# Mutational analysis of a nanobody against a Methanomicrobiales thioredoxin

The surface covered by the nanobody on thioredoxin from Methanomicrobiales consisted mainly of loops, bordered by helices and a short stretch of strand. It included the tryptophan, first cysteine and proline of the active-site motif, with both acidic and basic residues nearby.

Target sequence: MKHPAKVPVVTDVEETHFVEFIRTNQYAVIDFWAEWCSPCQRIAPIMEELSMEFSDKVAFGKCNTDTNQRLAREFNIDAIPAIMLYANGQLVDRIIGAYPKDAIREKIVSKFRIR

Starting nanobody sequence: QLQLVESGGGLVQPGGSLRLSCEASGFTFSLFNMGWYRQAPGKQRELVAFIDRGGSTTYADSVKGRFTISRDNAKNTVYLQMNSLRPEDTAIYYCAAREDLPYFVRTYWGKGTPVTVSS

Predicted structure:
Amino acid sequence: MKHPAKVPVVTDVEETHFVEFIRTNQYAVIDFWAEWCSPCQRIAPIMEELSMEFSDKVAFGKCNTDTNQRLAREFNIDAIPAIMLYANGQLVDRIIGAYPKDAIREKIVSKFRIR
Amino acid sequence: QLQLVESGGGLVQPGGSLRLSCEASGFTFSLFNMGWYRQAPGKQRELVAFIDRGGSTTYADSVKGRFTISRDNAKNTVYLQMNSLRPEDTAIYYCAAREDLPYFVRTYWGKGTPVTVSS
């Protein structure tokens, strides 16, 4: 007997759909990353875990900065991983670098004012 | 002060060859992983070839067997030898430098060198 498997939902977000993503979700967390980035690789599973923990409240995305250079320049992303927090379509915080899961969770809870 | 300057691009016929160079300054070149990316009109920038500081290489499937990346740490230069060129290789080619640090990396980009493969 098996129930449906729950999976993390970290959506690939490209330039053409970025605005739609942050506007259709009251709260969004976007991981700006690239290939050949060891600290990006370390936080990827953390973002997957957090996407499950906040699945009913926060949309999670990831955006490859090497293939989305115009977006990276628009947001002044000069270091990765960059974890961007959006509330009601507005950037409300950013976390630069590979931080522990608890530190990222605390930012999400405090900036979005959710449990 | 950190700079990456590409050269060697130009117009070439299908089946021809070009060698791109990227000369770096303002950082300790041997500590950086280096790459070549390209962007064709109307398309996203894509990885072409990457070489880490230890010399290990990775290539996009579309260029394997035709392109070779190499580095010369004494000259602070990374190269891309492009053979058997095709019209779909037409793009602006960008040099990239990336150093892995404990918490984050920064990527530095050159201004690009155009390559046109056309009769």
């Amino acid at each position: 007997m098996k129930h449906p498997a729950k999976v993390p939902v970290v959506t690939d977000v490209e330039e053409t759909h970025f605005v739609e993503f942050i506007r259709t979700n009251q709260y969004a967390v976007i991981d700006f990353w690239a290939e050949w980035c060891s600290p990006c690789q370390r936080i990827a599973p953390i973002m997957e875990e957090l996407s499950m923990e906040f699945s009913d409240k926060v949309a999670f995305g990831k955006c490859n900065t090497d293939t989305n250079q115009r977006l990276a320049r628009e947001f002044n992303i000069d270091a990765i991983p960059a974890i961007m927090l959006y509330a009601n379509g507005q950037l409300v915080d950013r976390i630069i670098g590979a931080y522990p899961k608890d530190a990222i969770r605390e930012k999400i809870v405090s900036k979005f004012r959710i449990r | 002060q950190l700079q990456l300057v590409e050269s060697g691009g130009g117009l070439v016929q299908p089946g021809g060859s070009l060698r791109l160079s990227c000369e770096a300054s303002g950082f300790t070149f041997s500590l950086f992983n280096m790459g070549w990316y390209r962007q064709a009109p109307g398309k996203q920038r894509e990885l072409v070839a990457f070489i880490d500081r230890g010399g290990s290489t990775t290539y996009a499937d579309s260029v394997k067997g035709r392109f070779t990346i190499s580095r010369d740490n004494a000259k602070n230069t990374v190269y891309l030898q492009m053979n058997s060129l095709r019209p779909e290789d037409t793009a602006i080619y960008y040099c990239a430098a990336r150093e892995d640090l404990p918490y984050f990396v920064r990527t530095y980009w050159g201004k690009g060198t155009p390559v046109t493969v056309s009769s």

All structures, and the consequences of every mutation, were predicted computationally rather than measured. Residues were numbered sequentially along each chain, not by an antibody scheme.

In the starting model, the binder's third complementarity-determining region (CDR3) ran past target Cys37 and Pro39 and formed backbone hydrogen bonds with target Ile80 and Ala98. CDR2 covered target Trp36, while framework residues met target Asp66 to Gln69. Each mutant was built from, and compared with, the best design so far, termed the reference.

## 1. Phenylalanine 104 to leucine

Predicted binding after mutation of phenylalanine 104 to leucine was on par with that of the starting design. The CDR3 phenylalanine had rested against target Ala79, whereas leucine only grazed this residue and its surroundings, suggesting that the ring was dispensable. The reference did not change.

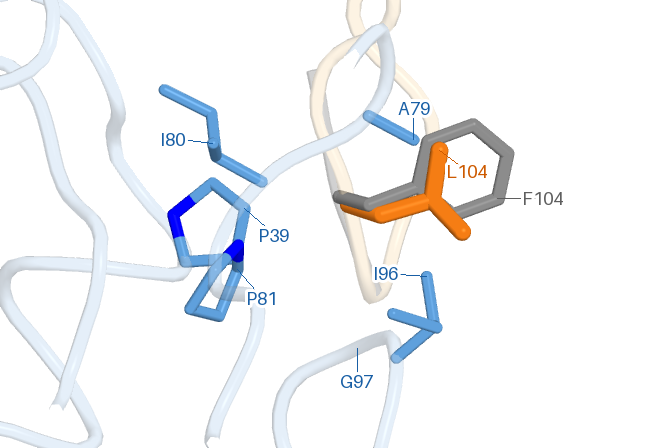
Phenylalanine 104 to leucine, with the old side chain in gray, the new in orange and target residues, including Ala79 and Ile96, in blue. These views use one predicted model apiece and draw its polar contacts as dashes; the text goes by what most predictions agree on, which may be fewer bonds.

## 2. Tyrosine 103 to methionine and phenylalanine 104 to leucine

Mutating tyrosine 103 to methionine and phenylalanine 104 to leucine gave a better predicted interface. Binder Met103 kept the backbone hydrogen bond to target Ala98 and added packing against target Tyr99, while binder Gln44 gained packing against target Asn68. Since Leu104 alone had been neutral, the flexible methionine probably supplied the benefit, alone or in concert with it. Both mutations were carried forward.

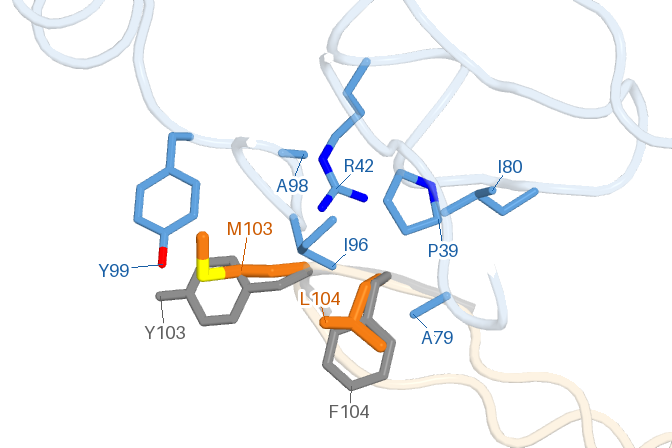
Tyrosine 103 to methionine and phenylalanine 104 to leucine, with target Ala79, Ala98 and Tyr99.

## 3. Arginine 98 to histidine

In modelled binding, the arginine 98 to histidine mutant was improved, and it became the reference. Both residues, at the base of CDR3, lay against target Trp36. The contacts changed in the framework: binder Tyr37 and Arg45 gained interactions with target Gln69, and binder Gln44 exchanged a hydrogen bond to target Glu15 for one to the target Thr67 backbone. The compact histidine may have let the framework settle differently.

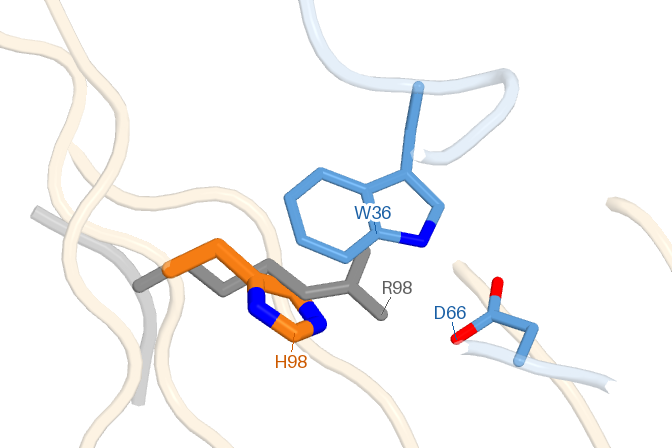
Arginine 98 to histidine, with target Trp36 and Asp66.

## 4. Proline 102 to glycine and valine 105 to leucine

With proline 102 changed to glycine and valine 105 to leucine, binding was expected to fall far below that of the reference. Both CDR3 positions kept their partners: target Arg42 for the first, and target Trp36, Cys37, Pro39 and Ile80 for the second. Binder Gln44 switched back to target Glu15. Greater loop flexibility or crowding by leucine could have been responsible, but this mutant did not separate them.

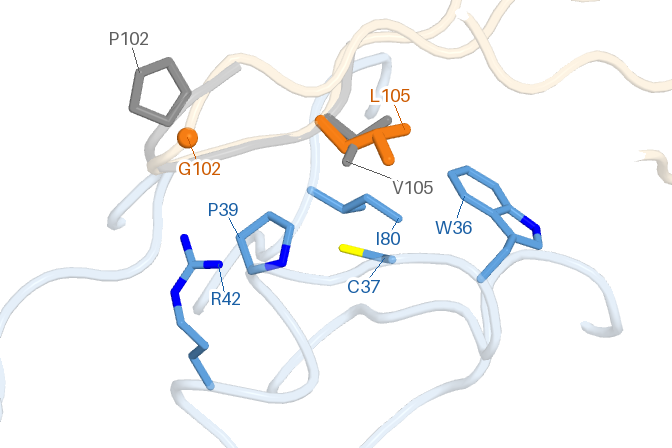
Proline 102 to glycine and valine 105 to leucine, with target Trp36, Pro39 and Arg42.

## 5. Leucine 104 to phenylalanine

Predicted affinity was maintained on reverting leucine 104 to phenylalanine. The ring replaced glancing contacts with firmer ones against target Ala79 and Ile96, yet brought no evident advantage, in agreement with the first mutant. Leucine was retained.

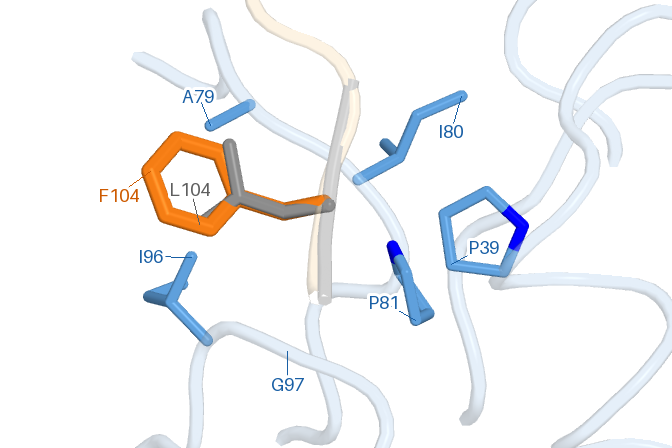
Leucine 104 to phenylalanine, with target Ala79, Pro81 and Ile96.

## 6. Histidine 98 to leucine and valine 105 to isoleucine

After mutation of histidine 98 to leucine and valine 105 to isoleucine, computed binding was far worse than that of the reference. Both positions preserved their contacts around target Trp36, and binder Gln44 gained a hydrogen bond to target Glu15. The contacts did not explain the loss, and neither mutation could be singled out.

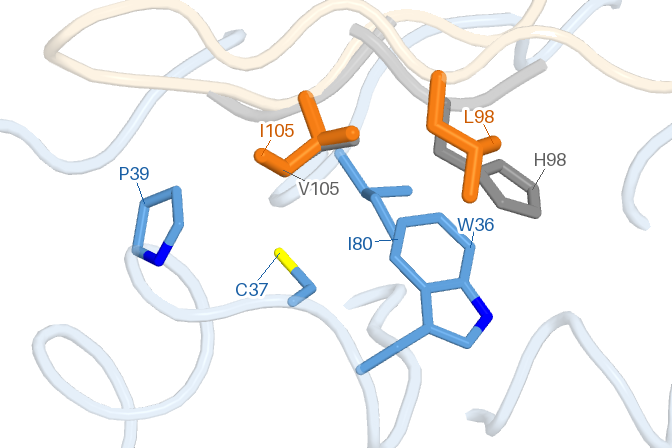
Histidine 98 to leucine and valine 105 to isoleucine, with target Trp36, Cys37 and Ile80.

## 7. Arginine 106 to leucine

The interface obtained by changing arginine 106 to leucine was predicted to be much poorer. This CDR3 arginine had only brushed target Asp78 and Ala79, whereas leucine sat firmly against the alanine. The added packing apparently could not replace a positive charge near the aspartate, an attraction that needs no close contact.

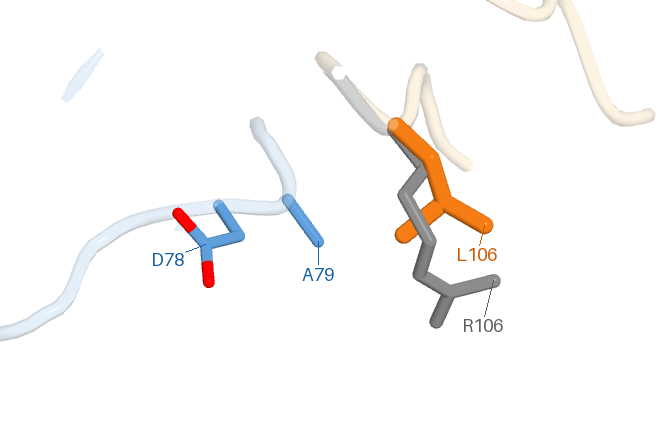
Arginine 106 to leucine, with target Asp78 and Ala79.

## 8. Histidine 98 to glutamine

The histidine 98 to glutamine mutant was severely impaired in modelled binding. Glutamine still met target Trp36, but binder Gln44 lost its hydrogen bond to target Thr67, and binder Leu47 its packing against target Asp66. Although similar in size and polarity, glutamine may have lacked the shape needed to seat the framework.

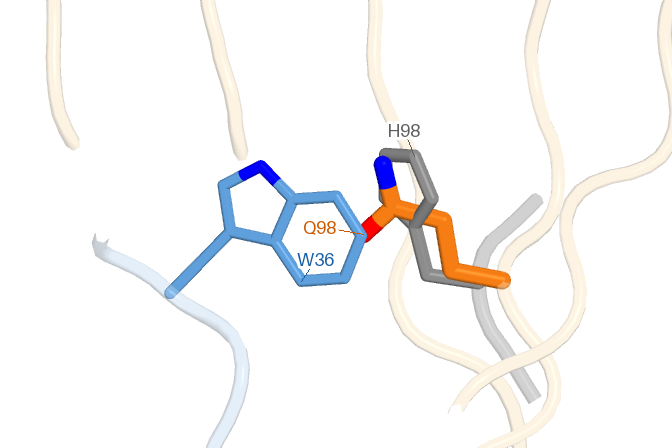
Histidine 98 to glutamine, with target Trp36.

## 9. Arginine 106 to aspartate

On mutation of arginine 106 to aspartate, binding was expected to decrease sharply. The light contacts with target Asp78 and Ala79 disappeared, the new residue found no stable partner, and the nanobody adopted a different pose. Repulsion from target Asp78 was a plausible contributor, and both replacements of this arginine had removed its positive charge.

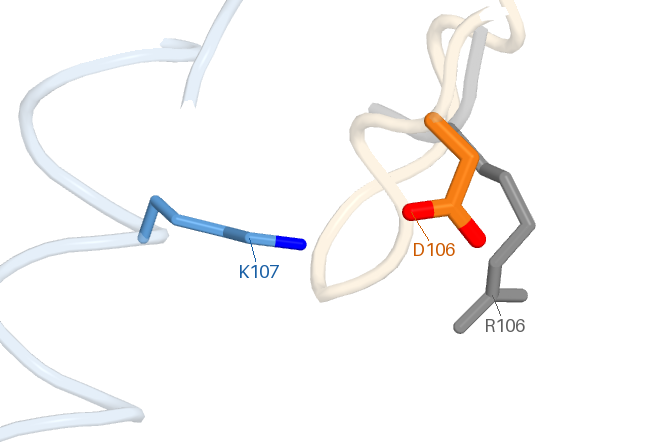
Arginine 106 to aspartate, with the old binder superimposed on the new pose and target Lys107 drawn.

## 10. Methionine 103 to phenylalanine

The methionine 103 to phenylalanine mutant roughly maintained its predicted affinity. The backbone hydrogen bond to target Ala98 survived, but packing against target Tyr99 did not, so that packing was unlikely to be the whole explanation for the gain in mutant 2. Methionine and phenylalanine both lack the tyrosine hydroxyl, which may have mattered more. Methionine was retained.

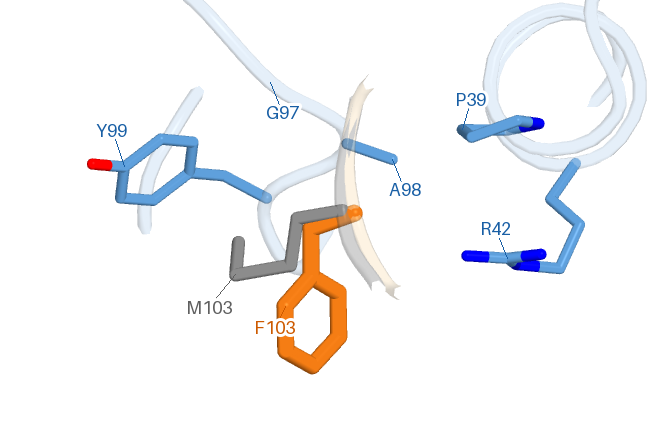
Methionine 103 to phenylalanine, with target Ala98 and Tyr99.

## 11. Leucine 101 to lysine and proline 102 to valine

Computed binding after changing leucine 101 to lysine and proline 102 to valine was comparable to that of the reference. Binder residue 101 still only skimmed target Pro39, and residue 102 still bonded to target Arg42 through its backbone. Such limited side-chain involvement probably explained the tolerance. Neither mutation was adopted.

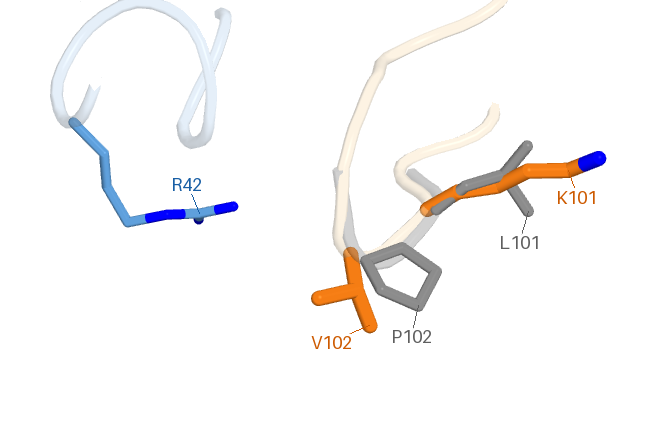
Leucine 101 to lysine and proline 102 to valine, with target Arg42.

## 12. Histidine 98 to arginine and methionine 103 to phenylalanine

Mutating histidine 98 to arginine and methionine 103 to phenylalanine gave a far poorer predicted interface. Arginine added a salt bridge to target Asp66 and a hydrogen bond to the target Glu35 backbone, but framework contacts with target Thr67, Gln69 and Arg70 were lost, as was packing against target Tyr99. Because binder Phe103 alone had been neutral, arginine was the likelier cause, despite its new polar bonds.

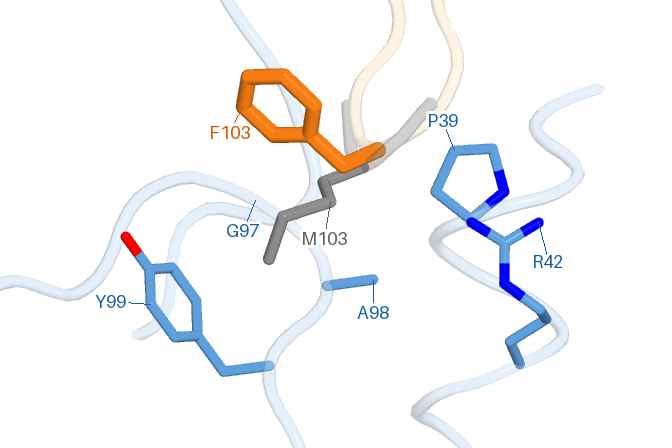
Methionine 103 to phenylalanine in the double mutant, with target Ala98 and Tyr99.

## 13. Phenylalanine 50 to glutamate

In predicted binding, the phenylalanine 50 to glutamate mutant was impaired. This CDR2 position stayed against target Trp36 and even gained a hydrogen bond to it. However, the carboxylate lay close to target Asp66, and repulsion between the two probably outweighed that gain.

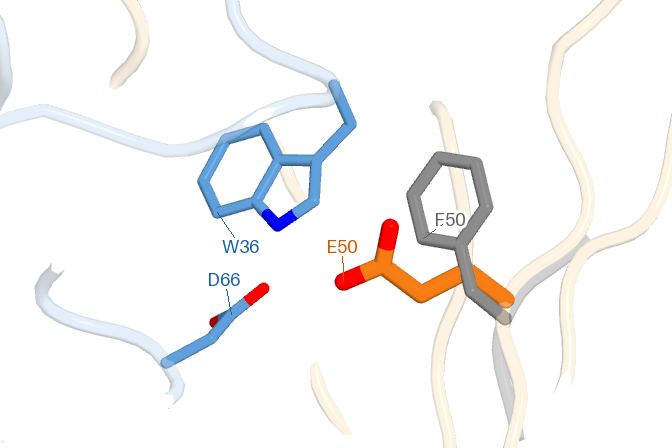
Phenylalanine 50 to glutamate, with target Trp36 and Asp66.

## 14. Histidine 98 to tryptophan and leucine 104 to valine

With histidine 98 changed to tryptophan and leucine 104 to valine, binding was expected to drop steeply. Tryptophan retained contact with target Trp36, and valine packed against target Ala79, Ile80 and Gly97. The framework lost the same contacts with target Asp66 and Thr67 as in mutant 8, which pointed to binder position 98 without excluding an effect of valine.

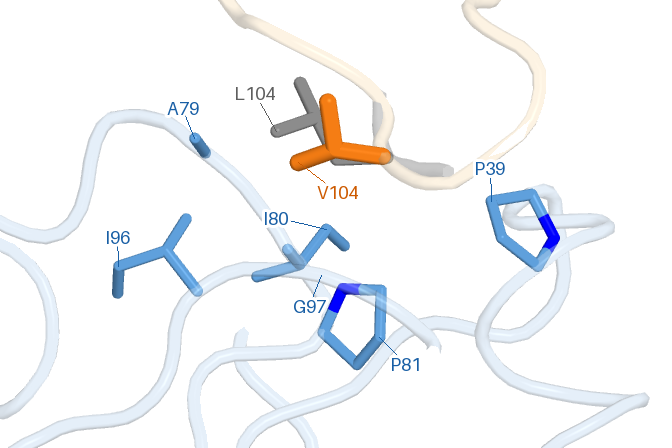
Leucine 104 to valine in the double mutant, with target Ala79, Ile80 and Gly97.

## 15. Histidine 98 to glycine and proline 102 to glutamate

Predicted affinity decreased greatly on mutation of histidine 98 to glycine and proline 102 to glutamate. The nanobody could not be placed reliably, leaving the fate of the contacts with target Trp36 and Arg42 unknown. Removal of the histidine ring was a plausible cause, although it was not isolated here.

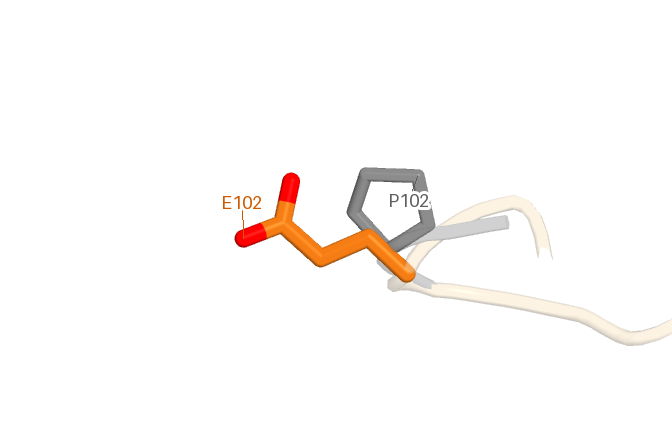
Proline 102 to glutamate in the double mutant, with no target residue near enough to be drawn.

## 16. Valine 105 to leucine

Modelled binding after mutation of valine 105 to leucine alone was far worse than that of the reference. Valine had nestled against target Trp36, Cys37 and Pro39 while its backbone paired with target Ile80; with leucine, no dependable complex emerged. The site seemed too tight for the longer side chain, and this mutation could by itself have accounted for the loss in mutant 4.

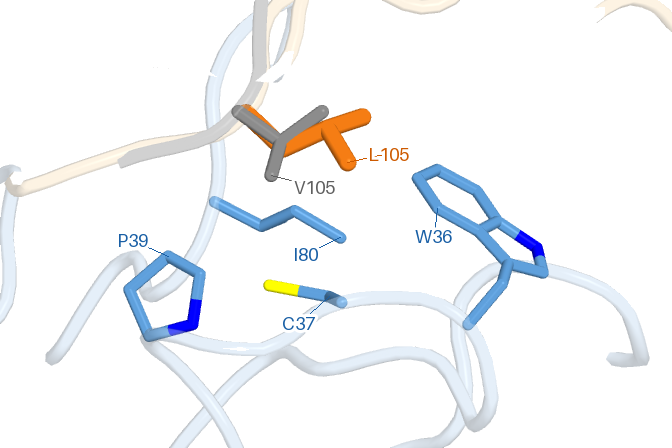
Valine 105 to leucine, with target Trp36, Cys37, Pro39 and Ile80.

## 17. Methionine 103 to threonine and valine 105 to arginine

Changing methionine 103 to threonine and valine 105 to arginine was predicted to give a much weaker interface. The pose was too uncertain for contacts to be compared. A long, charged residue was probably ill suited to the small nonpolar site that valine had filled, although threonine may also have contributed.

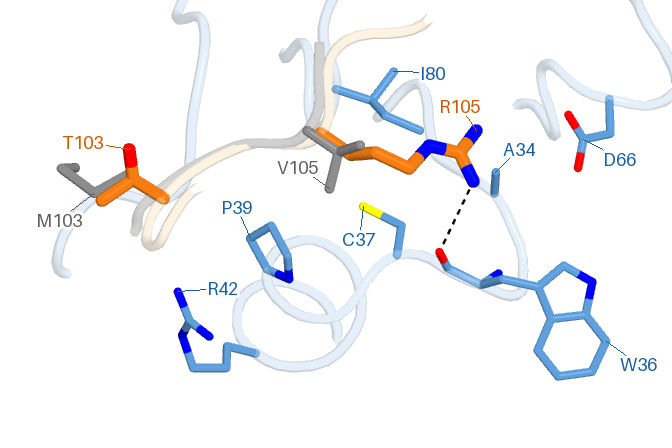
Methionine 103 to threonine and valine 105 to arginine, with target Trp36, Cys37, Pro39 and Ile80.

## 18. Phenylalanine 50 to arginine

The phenylalanine 50 to arginine mutant showed improved computed binding and became the reference. Arginine preserved the packing against target Trp36, while binder Arg45 lost a hydrogen bond to target Gln69 and came to rest against target Arg73. The contrast with glutamate suggested that positive charge suited the neighbourhood of target Asp66, although no salt bridge to it appeared.

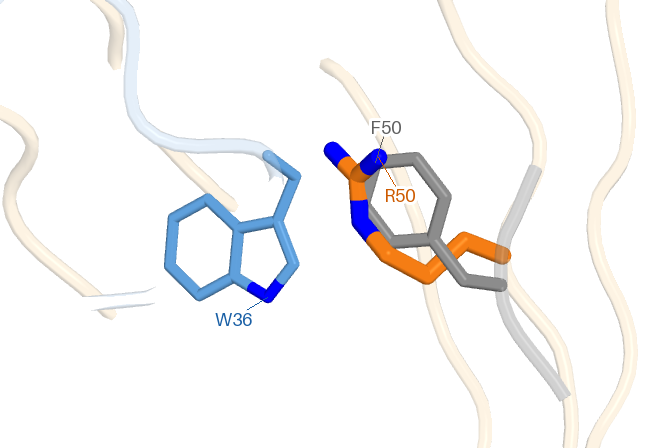
Phenylalanine 50 to arginine, with target Trp36.

## The final design and the preferences of the target

Mutant 18 was the best design overall, with a confidently modelled interface and predicted binding far better than at the start. It combined tyrosine 103 to methionine, phenylalanine 104 to leucine, arginine 98 to histidine and phenylalanine 50 to arginine.

Final nanobody sequence: QLQLVESGGGLVQPGGSLRLSCEASGFTFSLFNMGWYRQAPGKQRELVARIDRGGSTTYADSVKGRFTISRDNAKNTVYLQMNSLRPEDTAIYYCAAHEDLPMLVRTYWGKGTPVTVSS

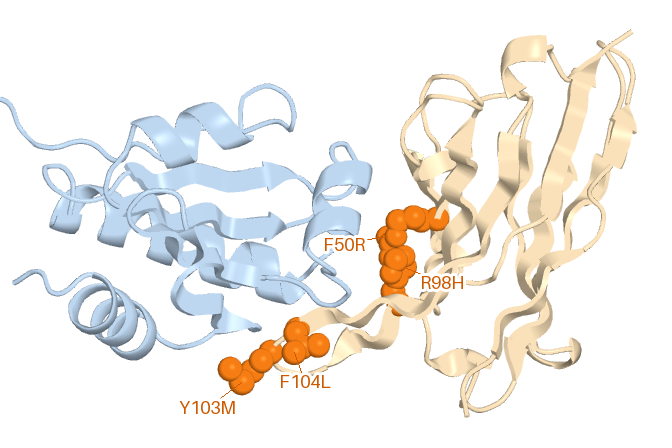
The final complex, with the target in pale blue, the binder in pale orange and side chains differing from the start as orange spheres.

The predictions favored a binder that surrounded target Trp36 with valine at position 105, histidine at 98 and arginine at 50. Its CDR3 was held by backbone hydrogen bonds from positions 102, 103, 105 and 107 to target Arg42, Ala98, Ile80 and Asp78, respectively, while framework Tyr37, Gln44, Arg45 and Leu47 covered the target from Asp66 to Arg73. Arginine was preferred at binder position 106, where it formed a salt bridge with target Asp78 in the final model. Methionine or phenylalanine served at 103 and leucine or phenylalanine at 104, and positions 101 and 102 accepted lysine and valine together.

The predictions disfavored enlarging binder Val105, removing the positive charge at 106, and placing acidic residues near target Asp66 or Asp78. They also argued against replacing binder His98: every mutant that did so fared far worse, even one that gained a salt bridge.